Q: What is the target, and how does the starting design sit on it?

A: The target is a bacterial GDP-mannose pyrophosphatase. The binder, a 63-residue minibinder, has no reliable placement on it at the outset. All structures and effects here are computed, with no laboratory measurement behind them.

Q: We begin from these sequences.

Target: MSRPEDDSLIPWTLQKRRVVAQTRIFALEEQQWTCPTDGARSGTFAVIDSPDWVNVFAITPDDELVLIEQFRFGIGAMSIEIPGGIVDDGEDPATTAARELLEETGFAGSEPISLGSISANAAILNNRVHTYVITDAQRTSAQALDEHEQIRVMCVPLSRAREMIASGQIHHSIVVAAFTLLDQWRAGIK

Binder: RRRMSKRFRDKAMDIAENGYDGDKSPETQAFVREYIQQLADLFGDDPDDREFIAELEEALAAR

Predicted complex (target, then binder):
């Protein structure tokens, strides 16, 4: 008879948490966790409590992808990305995807199609990133950027976007990962 | 100006009323006061958020 769970992992149990630092859009917490089957083992871990995010592949009738470029304070540099943002309270992520696309680029298209979700950074963030595709995307209005946003919009063939990933011109990890979801969807796997 | 989200409001009220996971010790209350002060520093310009922060302070003081 085999022993299928000899080295199986048991999830730890959250015991306590406190907010170390609050920002407008996330909080840094210290969380105390214990291992339920090794009762002496416990630890304190930093976790960022964040709302979920979305990003969106907007694809034009000519099979081009809508990209944006903006300055990202986290890396102190420009970043080429697909449109996206934070899921607001009570807003369905699909609605957020369409709204962020429209606000950041002026593009609108089909009802959003979910490509699934990924964890943003499982080591330190507790949120998910929801990826959508919107087809038949066309510019329908001017950008509606907030006070601190400057966003350049460009449309490129999908083959060109993949070249930009290969060369490192597109380097935001969540954007690079989202292309895997898009590729699976276009290949009929998703 | 982004107002305090419901996510943050609900978490803050739970903390103000119950401490961190039910811990109401004086040491924990000091941490809770610091947290509420951070909220006030961030959101205190909006009248509705200011009113909510006052409710948090009242909930903490009722202990």
């Amino acid at each position: 008879m085999s022993r299928p769970e000899d080295d199986s992992l048991i999830p730890w149990t959250l015991q306590k948490r406190r907010v170390v630092a609050q920002t407008r859009i996330f909080a840094l917490e210290e969380q105390q966790w214990t291992c339920p089957t090794d009762g002496a083992r416990s630890g304190t871990f930093a976790v960022i409590d964040s709302p979920d995010w979305v990003n969106v592949f907007a694809i034009t009738p000519d099979d081009e992808l809508v990209l944006i470029e903006q300055f990202r304070f986290g890396i102190g540099a420009m970043s080429i990305e697909i449109p996206g943002g934070i899921v607001d309270d009570g807003e369905d992520p699909a609605t957020t995807a369409a709204r962020e696309l429209l606000e950041e680029t002026g593009f609108a298209g089909s009802e959003p199609i979910s490509l699934g979700s990924i964890s943003a950074n499982a080591a330190i963030l507790n949120n998910r990133v929801h990826t959508y595709v919107i087809t038949d995307a066309q510019r329908t209005s001017a950008q509606a950027l907030d006070e601190h946003e400057q966003i350049r919009v460009m449309c490129v063939p999908l083959s060109r976007a993949r070249e930009m990933i290969a060369s490192g011109q597109i380097h935001h990890s969540i954007v690079v990962a989202a292309f895997t979801l898009l590729d699976q969807w276009r290949a009929g796997i998703k | 100006r982004r107002r305090m989200s419901k996510r943050f409001r609900d978490k803050a009220m739970d903390i103000a009323e119950n401490g961190y996971d039910g811990d109401k010790s004086p040491e924990t209350q000091a941490f809770v006061r610091e947290y509420i002060q951070q909220l006030a520093d961030l959101f205190g310009d909006d009248p509705d958020d200011r009113e909510f922060i006052a409710e948090l302070e009242e909930a903490l003081a009722a202990r």

Suppose I say the binder substitutions R1L/Q38H would impair recognition of the target. True?

A: True, recognition is predicted to suffer. Neither version docks convincingly, so contacts cannot explain why. The start remains the baseline, the best design so far.

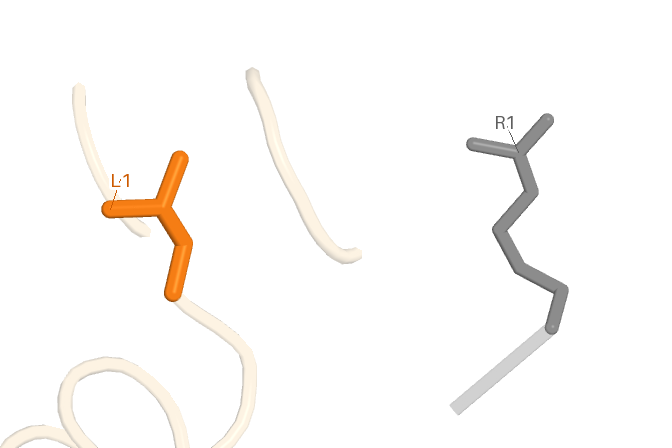
R1L, with the old binder laid onto the new pose: old side chain gray, new orange, and no target residue (otherwise blue) near enough to draw. These views use one predicted model apiece and draw its polar contacts as dashes; the text goes by what most predictions agree on, which may be fewer bonds.

Q: Is R1A/S5P an upgrade over the baseline?

A: No, it's a sideways move in predicted binding. Both substitutions fall in the opening loop, and the binder still finds no definite position. Neither is kept.

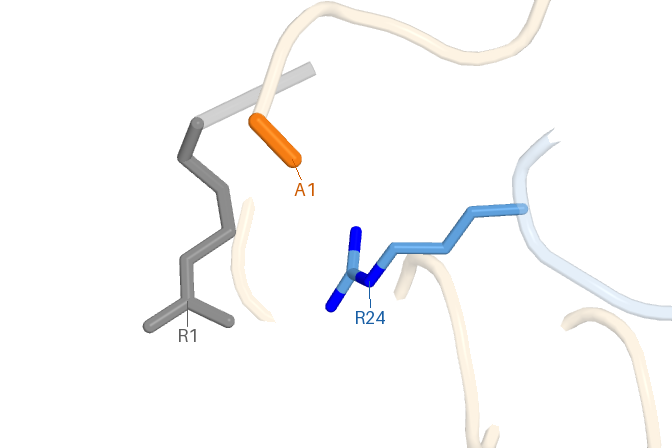
R1A, with target Arg24.

Q: If the baseline acquires D21L/F43W, which way would binding move?

A: Upward, by prediction, and a defined pose appears. Binder Leu21, in a loop, lies against target Leu14, Lys16 and Arg17, while Trp43 in helix 2 rests on target Gln22 and Arg24. Long polar side chains have greasy stems, which plausibly suit leucine and a broad ring. The pair shares the credit and enters the baseline.

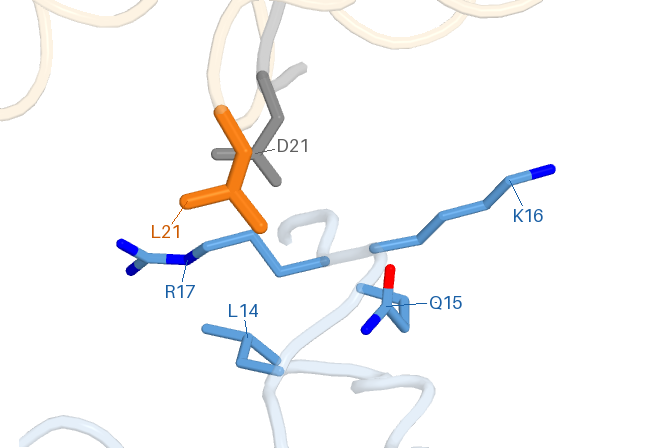
D21L, with target Leu14, Gln15, Lys16 and Arg17.

Q: F8I/Y35E would impair recognition. True?

A: True, the predicted loss is large, and the pose dissolves. In the baseline, Phe8 in helix 1 meets target Ile25 and Phe26, and Tyr35 in helix 2 covers target Val19. Removing both rings probably strips too much nonpolar contact.

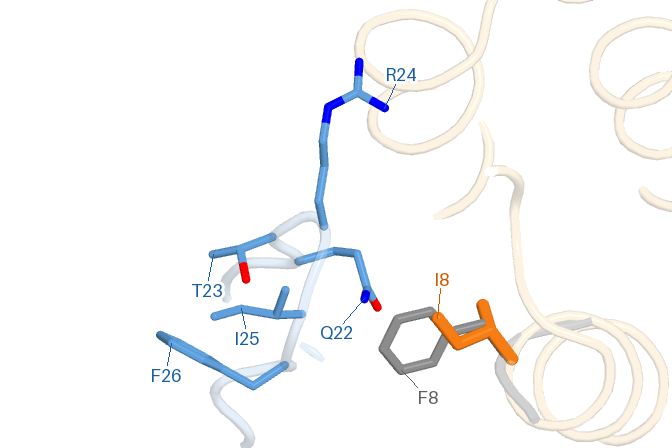
F8I laid onto the earlier pose, with target residues Gln22 through Phe26.

Q: Does the next step, L21D/W43Y, upgrade the baseline?

A: No, it's a predicted downgrade, with no dependable pose. Aspartate returns a charge to the spot beside target Leu14, and tyrosine offers target Gln22 and Arg24 a smaller ring. Either could be responsible.

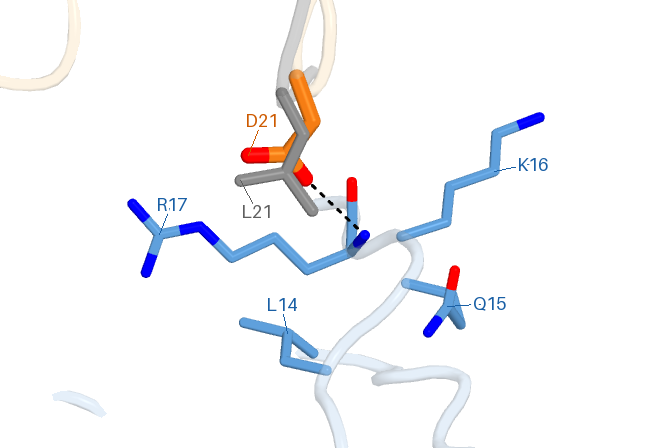
L21D, with target residues Leu14 through Arg17.

Q: Where would K6R/L42F send binding?

A: Sharply downward in the prediction, and the placement is lost. Binder Lys6 hydrogen-bonds through its backbone to target Asp89. Binder Leu42 fits against target Gln22 and Thr23, with a backbone bond to Arg24, and phenylalanine may be too bulky there.

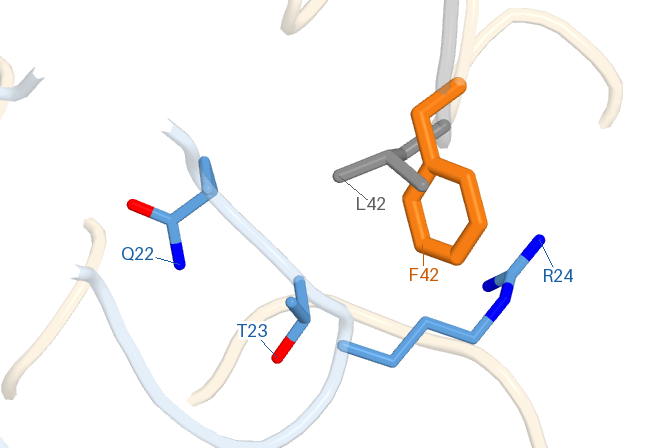
L42F laid onto the earlier pose, with target Gln22, Thr23 and Arg24.

Q: Would it be true to say R2K/K6R impairs recognition?

A: Not true; predicted recognition stays steady, and the baseline stands. Binder Arg6 keeps the contacts with target Asp89, which points to L42F as the previous step's problem. Binder Lys2 only grazes target Arg24 and Asp88, so Arg2's backbone bond and salt bridge to them seem dispensable.

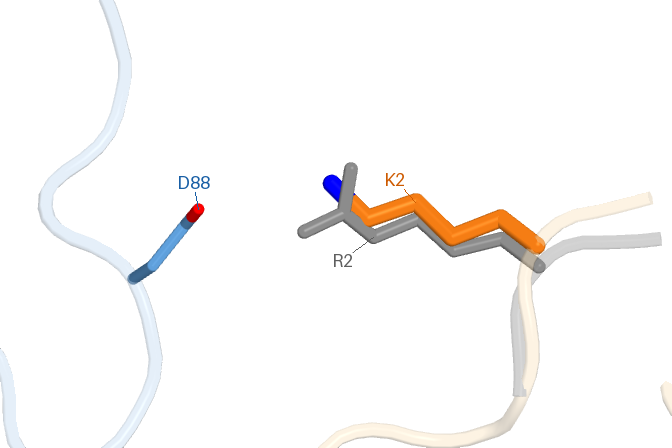
R2K, with target Asp88.

Q: Is F8W/L42V an upgrade?

A: Yes, a large predicted upgrade, and the new baseline. Where Phe8 touched target Ile25 and Phe26, Trp8 spans Phe26, Ala27, Asp49 and Pro51. It also hydrogen-bonds to the backbone of target Arg24, which phenylalanine's ring cannot do. The smaller Val42 sits on target Thr23 and Arg24, keeping its backbone bond. Elsewhere, binder Gln38 reaches target Ala21, and binder Arg2 loses its salt bridge. Neither substitution is isolated.

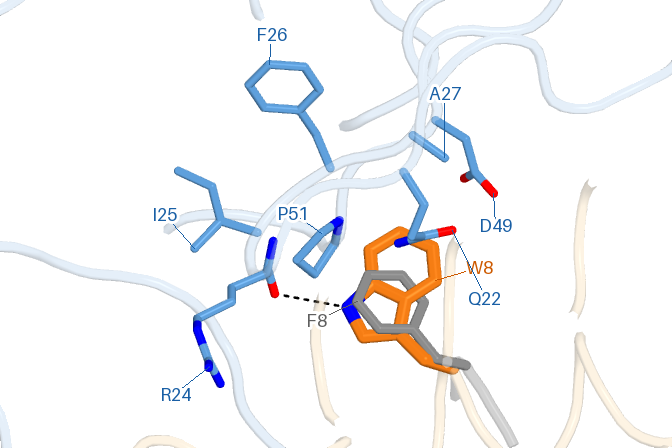
F8W, with target Gln22, Arg24 through Ala27, Asp49 and Pro51.

Q: With K11R/Y35K added, which direction would binding take?

A: Steeply downward, as modelled, leaving no settled pose. Lys11 in helix 1 forms salt bridges with target Glu29 and Asp49, close to the positive Arg17. Arginine keeps the charge but may fit poorly, while lysine at 35 removes the ring over target Val19.

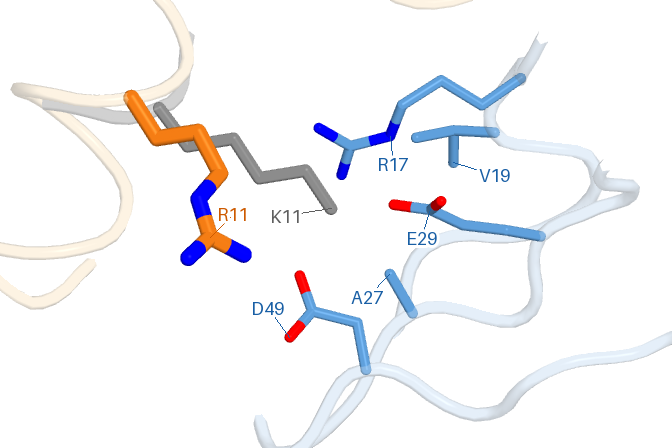
K11R laid onto the earlier pose, with target Arg17, Val19, Ala27, Glu29 and Asp49.

Q: R7Y/T28N would impair recognition. True?

A: Not true; predicted recognition improves, and both join the baseline. In helix 1, Tyr7 trades arginine's salt bridge with target Asp49 for a hydrogen bond. It retains the bond to target Ser50's backbone, extends its packing from Pro51 to Asp49 and Ser50, and adds a backbone bond to Asp88. Binder Ser5 now touches target Asp88, and Trp8 adds target Gln22 and Ile25. Position 28 has no lasting contact before or after, so tyrosine is the likelier contributor.

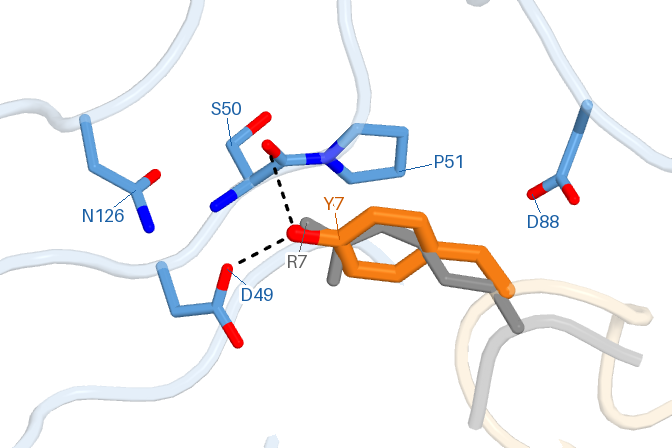
R7Y, with target Asp49, Ser50, Pro51, Asp88 and Asn126.

Q: Would Y20F/L39G count as an upgrade?

A: No, it's a severe predicted downgrade, and docking becomes uncertain. The binder's loop residue Tyr20 lies along target Arg17, Arg18 and Val19, bonding to Val19's backbone through a hydroxyl that phenylalanine lacks. Glycine removes Leu39's contact with target Gln22 and may loosen helix 2.

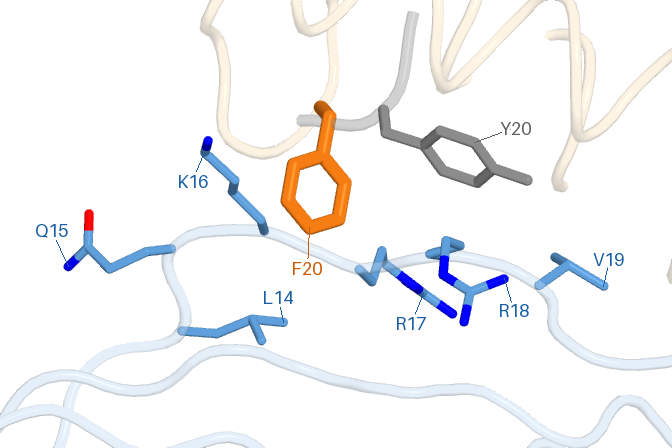
Y20F, with target residues Leu14 through Val19.

Q: If the baseline takes on E34D/W43S, where does binding go?

A: Far downward, according to the prediction, with no clear pose. Binder Glu34 merely brushes target Arg18, so the stronger suspect is serine, too small to replace Trp43 against target Gln22 and Arg24.

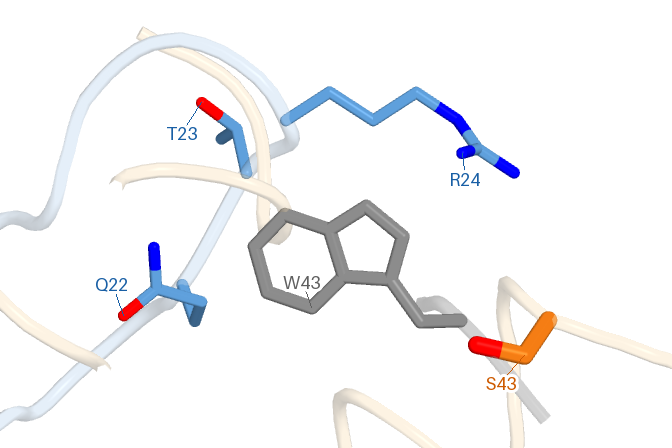
W43S laid onto the earlier pose, with target Gln22, Thr23 and Arg24.

Q: K11I/Y35L would harm recognition. True?

A: True, the expected harm is large, and the binder loses its placement. Isoleucine cannot form salt bridges with target Glu29 and Asp49, and leucine, though nonpolar, may not cover target Val19 as a ring does. Their shares cannot be separated.

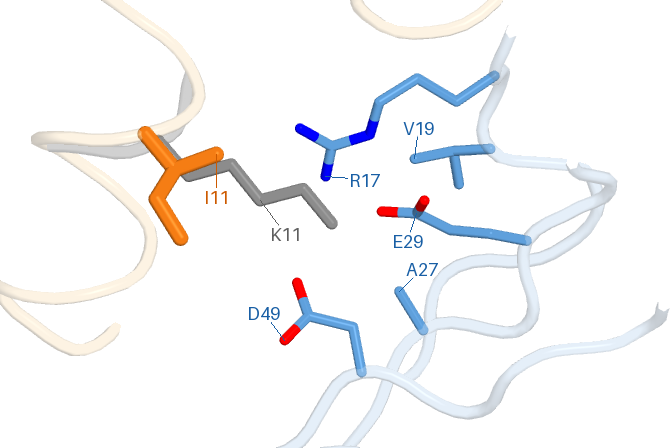
K11I laid onto the earlier pose, with target Arg17, Val19, Ala27, Glu29 and Asp49.

Q: Is R2Q/Y35H an upgrade for binding?

A: No, it's a predicted downgrade, though the pose survives. Binder Gln2 keeps the backbone bond to target Arg24, and His35 still touches target Val19 while adding a hydrogen bond to Gln22. The contacts don't explain the decline.

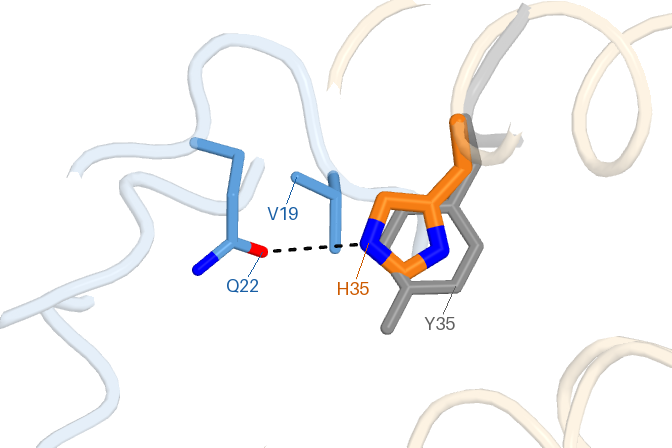
Y35H, with target Val19 and Gln22.

Q: Which way would Y7W/Y20F move binding?

A: Downward, by prediction. Binder Trp7 rests on target Ser50 and Pro51 but loses Tyr7's hydrogen bonds. Binder Phe20 keeps its packing but loses the bond to target Val19. Binder Trp8 also leaves target Asp49, and Gln38 loses its bond to target Val20. New salt bridges from binder Glu27 and Glu34 to target Lys16 and Arg18 apparently don't compensate. Since the pose survives Y20F here, L39G probably drove the earlier collapse.

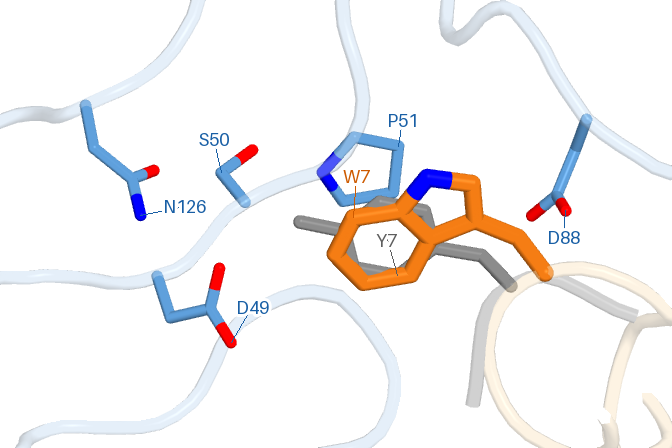
Y7W, with target Asp49, Ser50, Pro51, Asp88 and Asn126.

Q: Which design is best overall?

A: The one carrying R7Y/F8W/D21L/T28N/L42V/F43W. It has a confident modelled interface and far better predicted binding than the start.

Final binder: RRRMSKYWRDKAMDIAENGYLGDKSPENQAFVREYIQQLADVWGDDPDDREFIAELEEALAAR

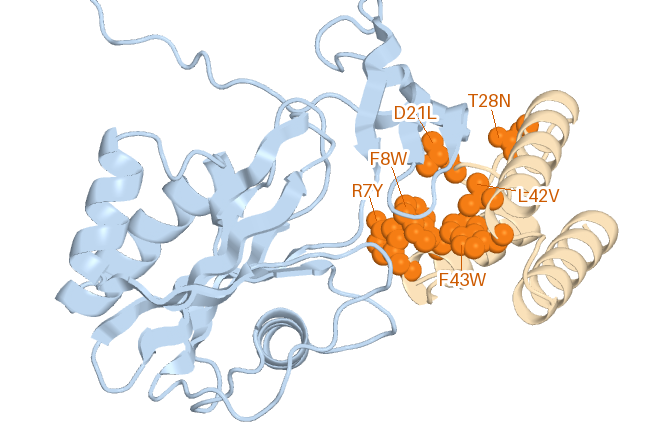
The final complex, target pale blue and binder pale orange, with side chains that differ from the start as orange spheres.

Q: What does this target want from a binder?

A: The predictions favor rings that both pack and hydrogen-bond: binder Tyr7 at target Asp49 through Pro51, Trp8 beside the Arg24 loop, and Tyr20 along Arg17 through Val19. They favor lysine at binder position 11, facing target Glu29 and Asp49, and leucine at 21, by target Leu14. In helix 2, they favor Tyr35 over target Val19, Gln38 bonding to that strand's backbone, and Leu39, a compact Val42 and a broad Trp43 around target Gln22 through Arg24.

They disfavor bulk at binder position 42, charge at 21 or 35, smaller side chains at 8, 39 or 43, and losing the tyrosine hydroxyls. Because substitutions come in pairs, each single-position preference remains an inference.